The starting design is a 76-residue helical minibinder against the recombination protein NinB from Entomomonas.

Target sequence: MNCKAMEKKELTIKNEFDKNSFINFFIALDLTIPKKIIIEDQKNSRTAAQNRLLWLWNNEIQKFMFDHSGITASAFDWHETMVERLCPTVNKEIILPNGETVSIQERTRTSKFNTKKMTEYLEMLDAYCASFGLLLPHPQDLMNAIYGKRNI

Starting binder: MTREELRKKARAYIEKEGPDLWEKYGFDSFEELVILLTLYAEINKLEDDLGFALFEALQGFEDNPEAYRAFYAANQ

Modelled complex:
């Protein structure tokens, strides 16, 4: 019961690259279970705004850590570090041929987050940075795209 | 700029900012990542923001590597 259902997949098609990627995906679809495809005009993408904000914040963290601690790690290194710090790892146990059990940890990746989970991560990251004195920027256009208009 | 000029810029950027990223994200080689970044930046008009281009490209590759490989094979 169950394990063959395809998860909902959302693709944004902005250009010929995206279109060709979709065409290849579509040709390879398995139709044993019928599929429904919905095509609609793209509005301000919440996912794109979240990615833009996260990248901005990774760079702000890099700058802050260099300025305050002299650490020269890249924004990509800080991204990995913050995800590892704020998101639980998935533990995986492996049984060796001699019967011994070893535990490995697989890190969480933000690329697998849906929009809800990405929003939760961004809020945790914001609060965490504030706890050590880094006040991350909140550009209005990105906040509007992620949360909707907030002028009450 | 030409694609070759962009490829050189992309290579230099990855060498400086993340030389091990190809291995961490499961690319077959460093050059595969250079090619992906080059094409991604060109198509999305991110030639002047290679950091963001790389961040998005890595997330996209991680989510669906086969689609990205099919695209870059078709555009070489």
């Amino acid at each position: 019961m169950n394990c063959k259902a395809m998860e909902k997949k959302e693709l944004t098609i902005k250009n010929e690259f995206d279109k060709n990627s979709f065409i290849n995906f579509f040709i390879a679809l398995d139709l044993t279970i019928p599929k429904k495809i919905i095509i609609e005009d793209q509005k301000n993408s919440r996912t794109a705004a979240q990615n833009r904000l996260l990248w901005l914040w990774n760079n702000e963290i890099q700058k802050f850590m260099f300025d305050h601690s002299g650490i020269t790690a890249s924004a990509f290194d800080w991204h990995e570090t913050m995800v590892e710090r704020l998101c639980p790892t998935v533990n995986k146990e492996i049984i060796l041929p001699n019967g011994e059990t070893v535990s490995i940890q697989e890190r969480t990746r933000t690329s697998k987050f849906n929009t809800k989970k990405m929003t939760e991560y961004l809020e945790m990251l914001d609060a965490y940075c504030a706890s050590f004195g880094l006040l991350l920027p909140h550009p209005q256009d990105l906040m509007n795209a992620i949360y909707g208009k907030r002028n009450i | 700029m030409t694609r070759e000029e962009l490829r050189k810029k992309a290579r230099a950027y990855i060498e400086k900012e993340g030389p091990d990223l190809w291995e961490k994200y499961g690319f077959d080689s460093f050059e595969e990542l250079v090619i992906l970044l080059t094409l991604y930046a060109e198509i999305n008009k991110l030639e002047d923001d290679l950091g963001f281009a790389l961040f998005e490209a890595l997330q996209g590759f991680e989510d669906n590597p086969e689609a990205y490989r099919a695209f870059y094979a078709a555009n070489q």

All structures and binding effects here are computed predictions, not experimental measurements.

The binder leans mainly on its fourth helix, where Phe52, Leu54, Phe55 and Leu58 cover a patch around target Trp55 and Phe76. Further along, Gln59 and Glu62 meet the target stretch from Arg109 to Lys112, while binder Ile43, Tyr68 and Phe71 gather around target Phe17.

Each variant is made from, and compared with, the best design so far, called the baseline. Residues belong to the binder unless marked as the target's.

## Variant 1: E17K, F55Q

Glu17 in helix 1 makes a backbone hydrogen bond to target Ser74, and Phe55 nestles among target Leu54, Trp55, Phe76 and His79. With both replaced, predicted affinity falls sharply. No reliable pose emerges, but polar glutamine is probably a poor match for that largely aromatic pocket.

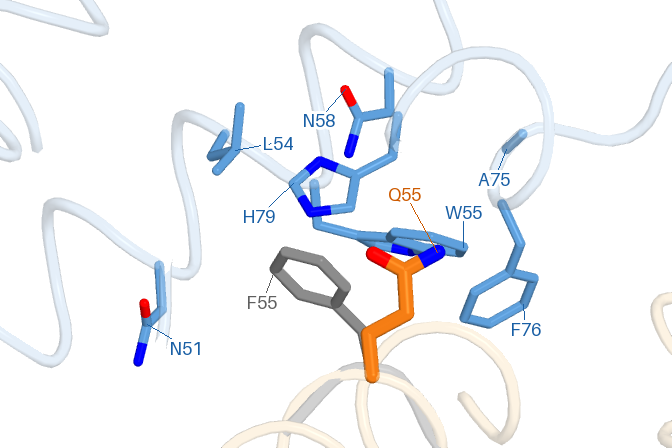
F55Q overlaid on the earlier pose near target Trp55 and Phe76, with the old side chain gray, the new one orange and target residues blue. In every panel, a dashed line is a polar contact in that particular model; some don't hold up in repeat predictions, and the text doesn't count them.

## Variant 2: F52W, F55M, D63W

Phe52 rests against target Asn51, Arg52 and Trp55, beside the pocket holding Phe55, while Asp63 only grazes target Ser111 and Lys112. This variant ranks far lower. Its placement is too uncertain for contacts to show which substitution is responsible.

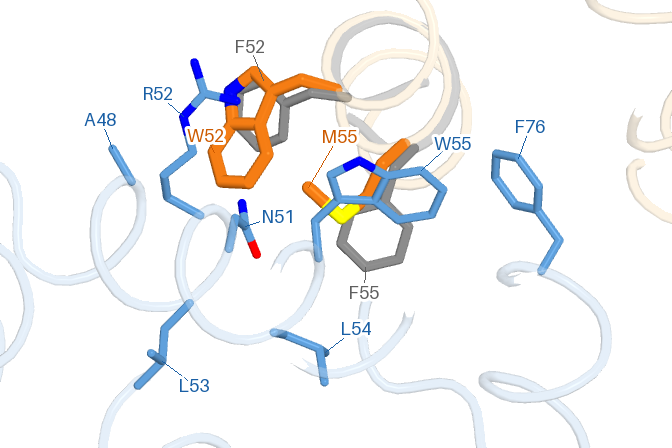
F52W and F55M overlaid on the earlier pose near target Arg52, Trp55 and Phe76.

## Variant 3: F52Y, F55Y

Both phenylalanines lying against target Trp55 gain a hydroxyl. The modelled interaction gets much weaker. Tyr52 loses target Asn51, which Tyr55 picks up while giving up target Leu54 and His79. The pocket may have little room for a polar tip on the ring.

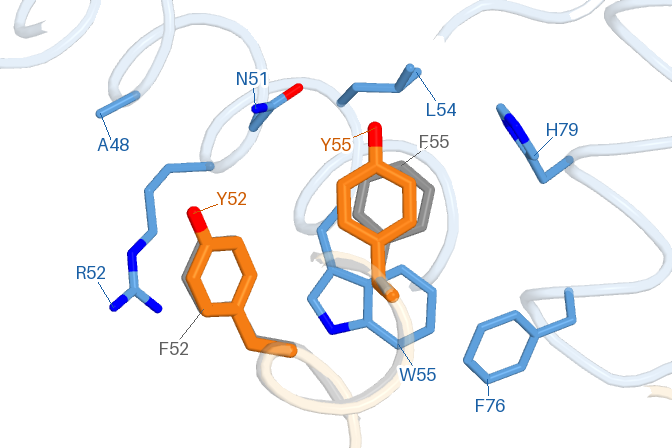
F52Y and F55Y beside target Asn51, Trp55 and Phe76.

## Variant 4: E17N, L21Y

Glu17 bonds through its backbone to target Ser74, and Leu21 in helix 2 touches target Phe76. The result is a poorer predicted binder. Both contacts survive, and Asn44 gains a hydrogen bond to the backbone of target Phe17, so the contacts leave the decline unexplained.

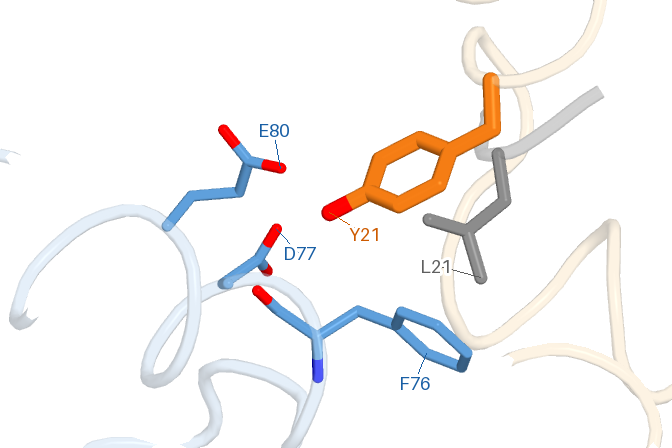
L21Y near target Phe76, Asp77 and Glu80.

## Variant 5: R7K, Q59D

Arg7 in helix 1 has no lasting target contact, whereas Gln59 hydrogen-bonds to target Thr110 and touches target Ser111. Predicted affinity rises, and this variant becomes the baseline. Asp59 trades the hydrogen bond for a salt bridge to target Arg46, and Asn44, Glu56 and Asn64 gain contacts. Since Lys7 stays off the interface, the new charge pair is the likelier cause, though neither substitution is tested alone.

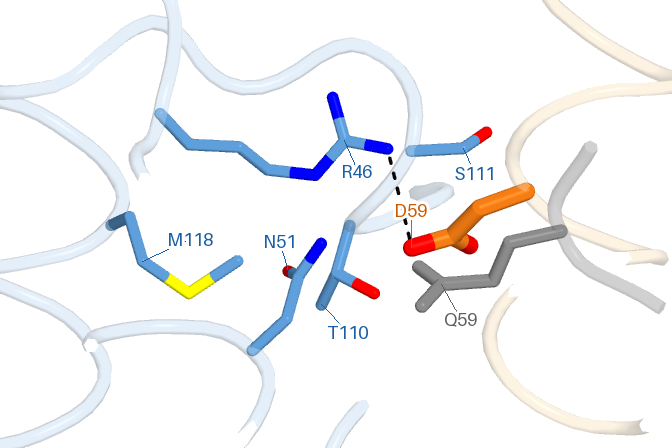
Q59D among target Arg46, Thr110 and Ser111.

## Variant 6: E62Y, N64P

Glu62 forms a salt bridge with target Arg109 and hydrogen bonds with target Ser111 and Lys112. Asn64 touches target Leu11 and bonds to the backbone of target Thr12. The variant is predicted to bind much worse. Tyr62 cannot form the salt bridge, and Pro64 loses the asparagine's contacts. Proline, lacking a backbone amide hydrogen, may also distort helix 4.

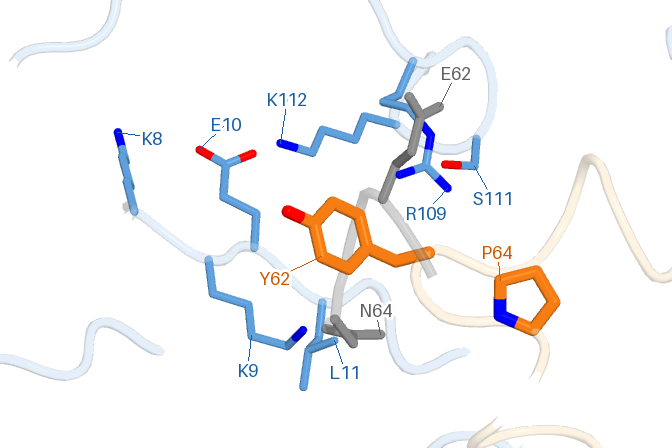
E62Y and N64P near target Leu11, Arg109 and Lys112.

## Variant 7: E17D, N44Q, E62M

Glu17 meets target Ser74, Asn44 in helix 3 bonds to the backbone of target Glu16 and Phe17, and Glu62 pairs with target Arg109. This combination ranks lower. Asp17 and Gln44 preserve their predecessors' bonds, but Met62 merely rests on target Arg109, again suggesting that the negative charge matters.

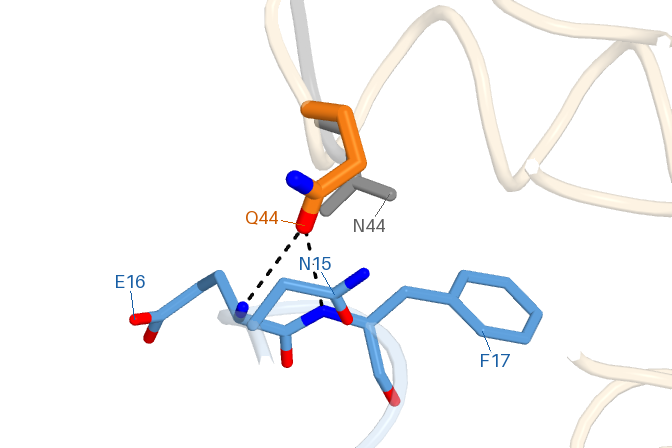
N44Q beside target Asn15, Glu16 and Phe17.

## Variant 8: Y13E, E17Q, A57L

In helix 1, Tyr13 brushes target Trp55 and Phe76, and Glu17 has just its backbone bond. Ala57 in helix 4 makes no consistent contact. The modelled interaction gets stronger, and all three substitutions are carried forward.

Glu13 sits off the interface. Gln17 keeps the old bond, lies against target Trp55 and Phe76, and bonds to the backbone of target Ala75 and Phe76. Leu57 reaches target Phe17. A neutral amide is easier to bury than a carboxylate, and leucine adds hydrophobic surface, so either could contribute.

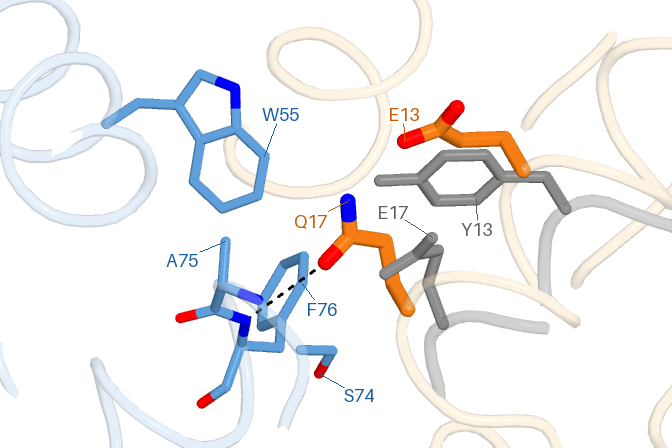
E17Q and Y13E with target Trp55, Ser74, Ala75 and Phe76.

## Variant 9: N44Q, F55L

Asn44 contacts target Asn15 and Phe17, while Phe55 fills its pocket and now touches target Asn51 too. Predicted affinity falls steeply. Gln44 retains its partners, but Leu55 reaches only target Trp55 and Phe76. Leucine probably underfills the pocket, although a cost from Gln44 cannot be excluded.

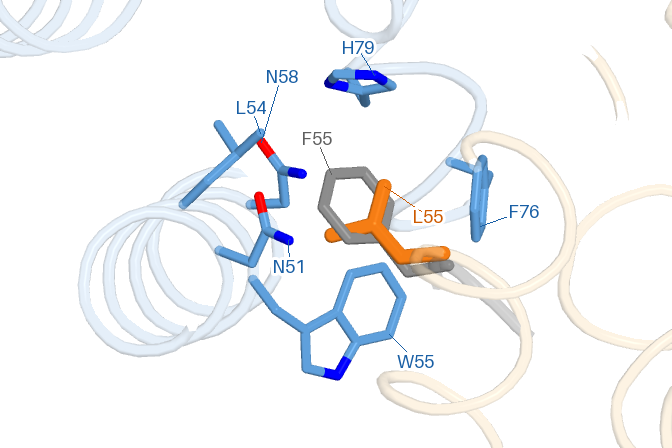
F55L with target Leu54, Trp55, Phe76 and His79.

## Variant 10: I35L, P65G

Neither Ile35 in helix 3 nor Pro65 in helix 4 has a stable target contact. The variant is a better predicted binder and becomes the baseline. The new residues also stay off the target, so their own contacts offer no explanation. Nearby, Glu62 gains a salt bridge to target Lys112 and Asp63 a hydrogen bond to target Thr12, each giving up other bonds. Removing proline may let this segment settle differently.

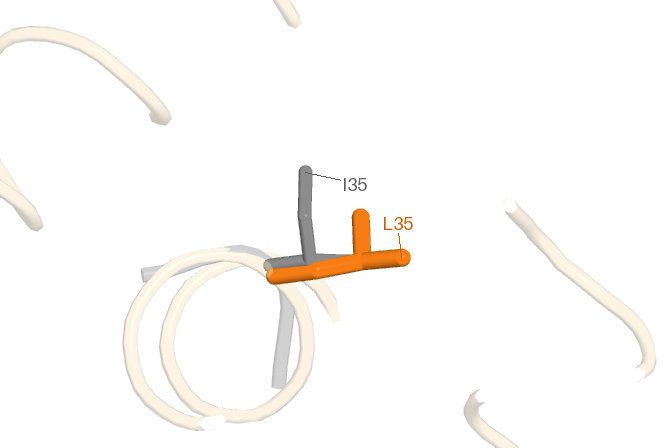
I35L, with no target residue close enough to draw.

## Variant 11: F52Y, F55M, E56D

Phe52 and Phe55 cover the patch around target Trp55, and Glu56 hydrogen-bonds to target Asn51. The design is predicted to bind worse. Tyr52 keeps the same neighbors, but Met55 loses target His79 and the shorter Asp56 loses the hydrogen bond. Poorer fit at either position is a plausible cause.

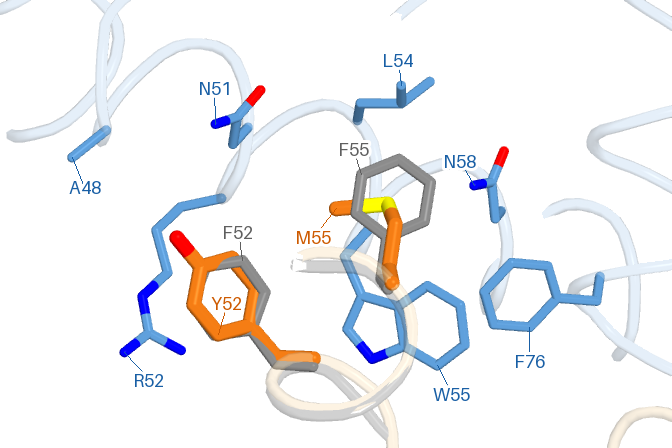
F52Y and F55M near target Asn51, Trp55 and Phe76.

## Variant 12: G51A, E66D, F71T

Along helix 4, Gly51 skims target Trp55, Glu66 pairs with target Lys9, and Phe71 spans target Phe17, Asn20, Ser21 and Asn24. The variant ranks lower. Ala51 adds packing and Asp66 keeps the salt bridge. Thr71 hydrogen-bonds to target Ser21 and Asn24 but packs less widely, suggesting that these bonds do not make up for a broad ring.

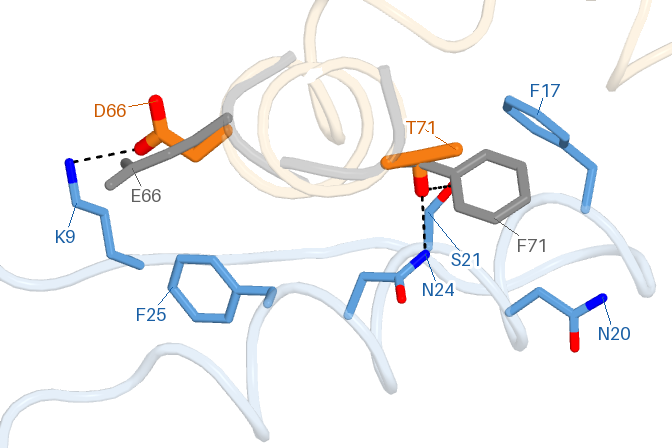
F71T and E66D near target Lys9, Phe17, Ser21 and Asn24.

## Variant 13: F55M, D59E

Phe55 occupies its pocket, while Asp59 now bridges to target Lys14 and Arg46 and bonds to target Asn51. The modelled interaction gets weaker. Met55 again misses target His79. Glu59 keeps target Arg46 and gains target Thr110, but loses target Lys14 and Asn51, so length may matter as well as charge.

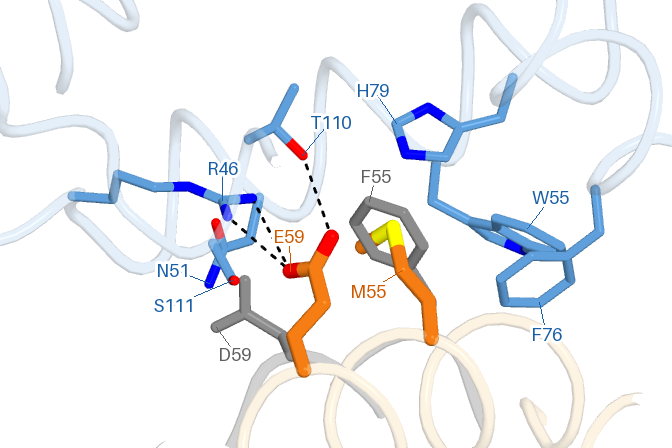
F55M and D59E with target Arg46, Trp55, His79 and Thr110.

## Variant 14: N64V, A70I

Asn64 bonds to the backbone of target Thr12, and Ala70 sits against target Asn24. The substitutions yield a far poorer predicted binder. Val64 loses touch with the target, while Ile70 extends to target Phe25. The missing hydrogen bond, or added bulk shifting the pose, could be responsible.

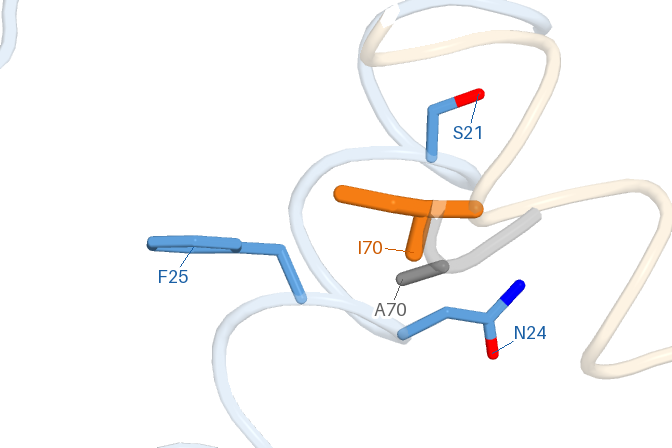
A70I beside target Ser21, Asn24 and Phe25.

## Variant 15: Y25M, F55E, E62Y

Tyr25 in helix 2 leans on target Arg109, Phe55 sits in its pocket, and Glu62 pairs with target Arg109 and Lys112. Predicted affinity falls a long way. Met25 and Glu55 scarcely reach the target, and Tyr62 has no salt bridges. The cost of burying a charge probably keeps Glu55 out of the pocket, compounding the other losses.

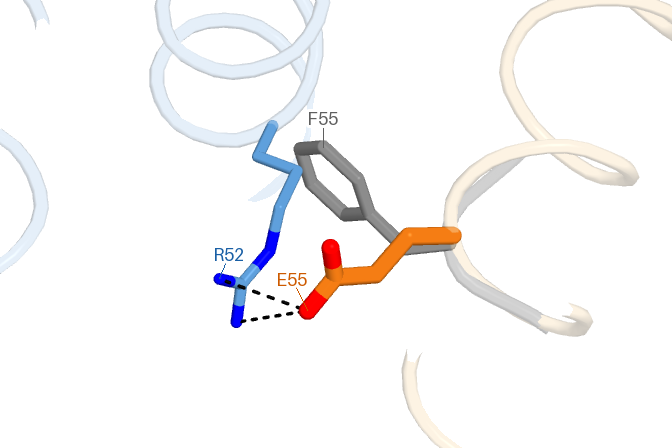
F55E near target Arg52, with the old binder overlaid on the new pose.

## Variant 16: F52G, L54N, E56A

Phe52 covers target Asn51, Arg52 and Trp55, binder Leu54 touches target Phe76, and Glu56 bonds to target Asn51. This variant ranks much lower. The replacements make only glancing contact, and Gln17 loses its hydrogen bonds. Lost packing is the likely reason, and glycine may also loosen the helix.

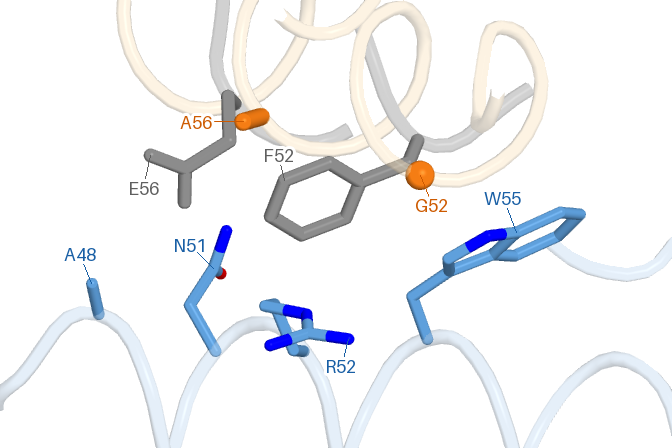
F52G and E56A near target Asn51, Arg52 and Trp55.

## What the predictions favor

The best design is variant 10, which carries R7K, Y13E, E17Q, I35L, A57L, Q59D and P65G and ranks far higher than the start.

Final binder: MTREELKKKARAEIEKQGPDLWEKYGFDSFEELVLLLTLYAEINKLEDDLGFALFELLDGFEDNGEAYRAFYAANQ

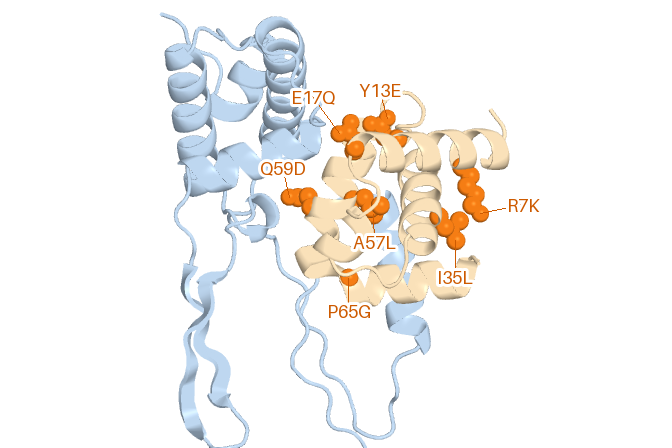
The final complex, with the target pale blue, the binder pale orange and side chains that differ from the start as orange spheres.

The predictions favor hydrophobic cover over target Trp55 and Phe76, supplied by binder Phe52 and Phe55 with leucines at 21, 54 and 58, and edged by neutral Gln17. Every variant replacing Phe52 or Phe55 ranks lower, although each includes other substitutions. Around target Phe17, the favored design places large nonpolar or aromatic side chains, including binder Ile43, Leu57, Tyr68 and Phe71.

The polar positions appear to need matching charge and reach: a short acid at 59 for target Lys14 and Arg46, glutamate at 62 for target Arg109 and Lys112, glutamate at 56 for target Asn51, and asparagine at 64 for the backbone of target Thr12.

The predictions argue against polar or smaller residues at 55, stripping the rings from 52 or 71, neutralizing 62, and putting proline or valine at 64.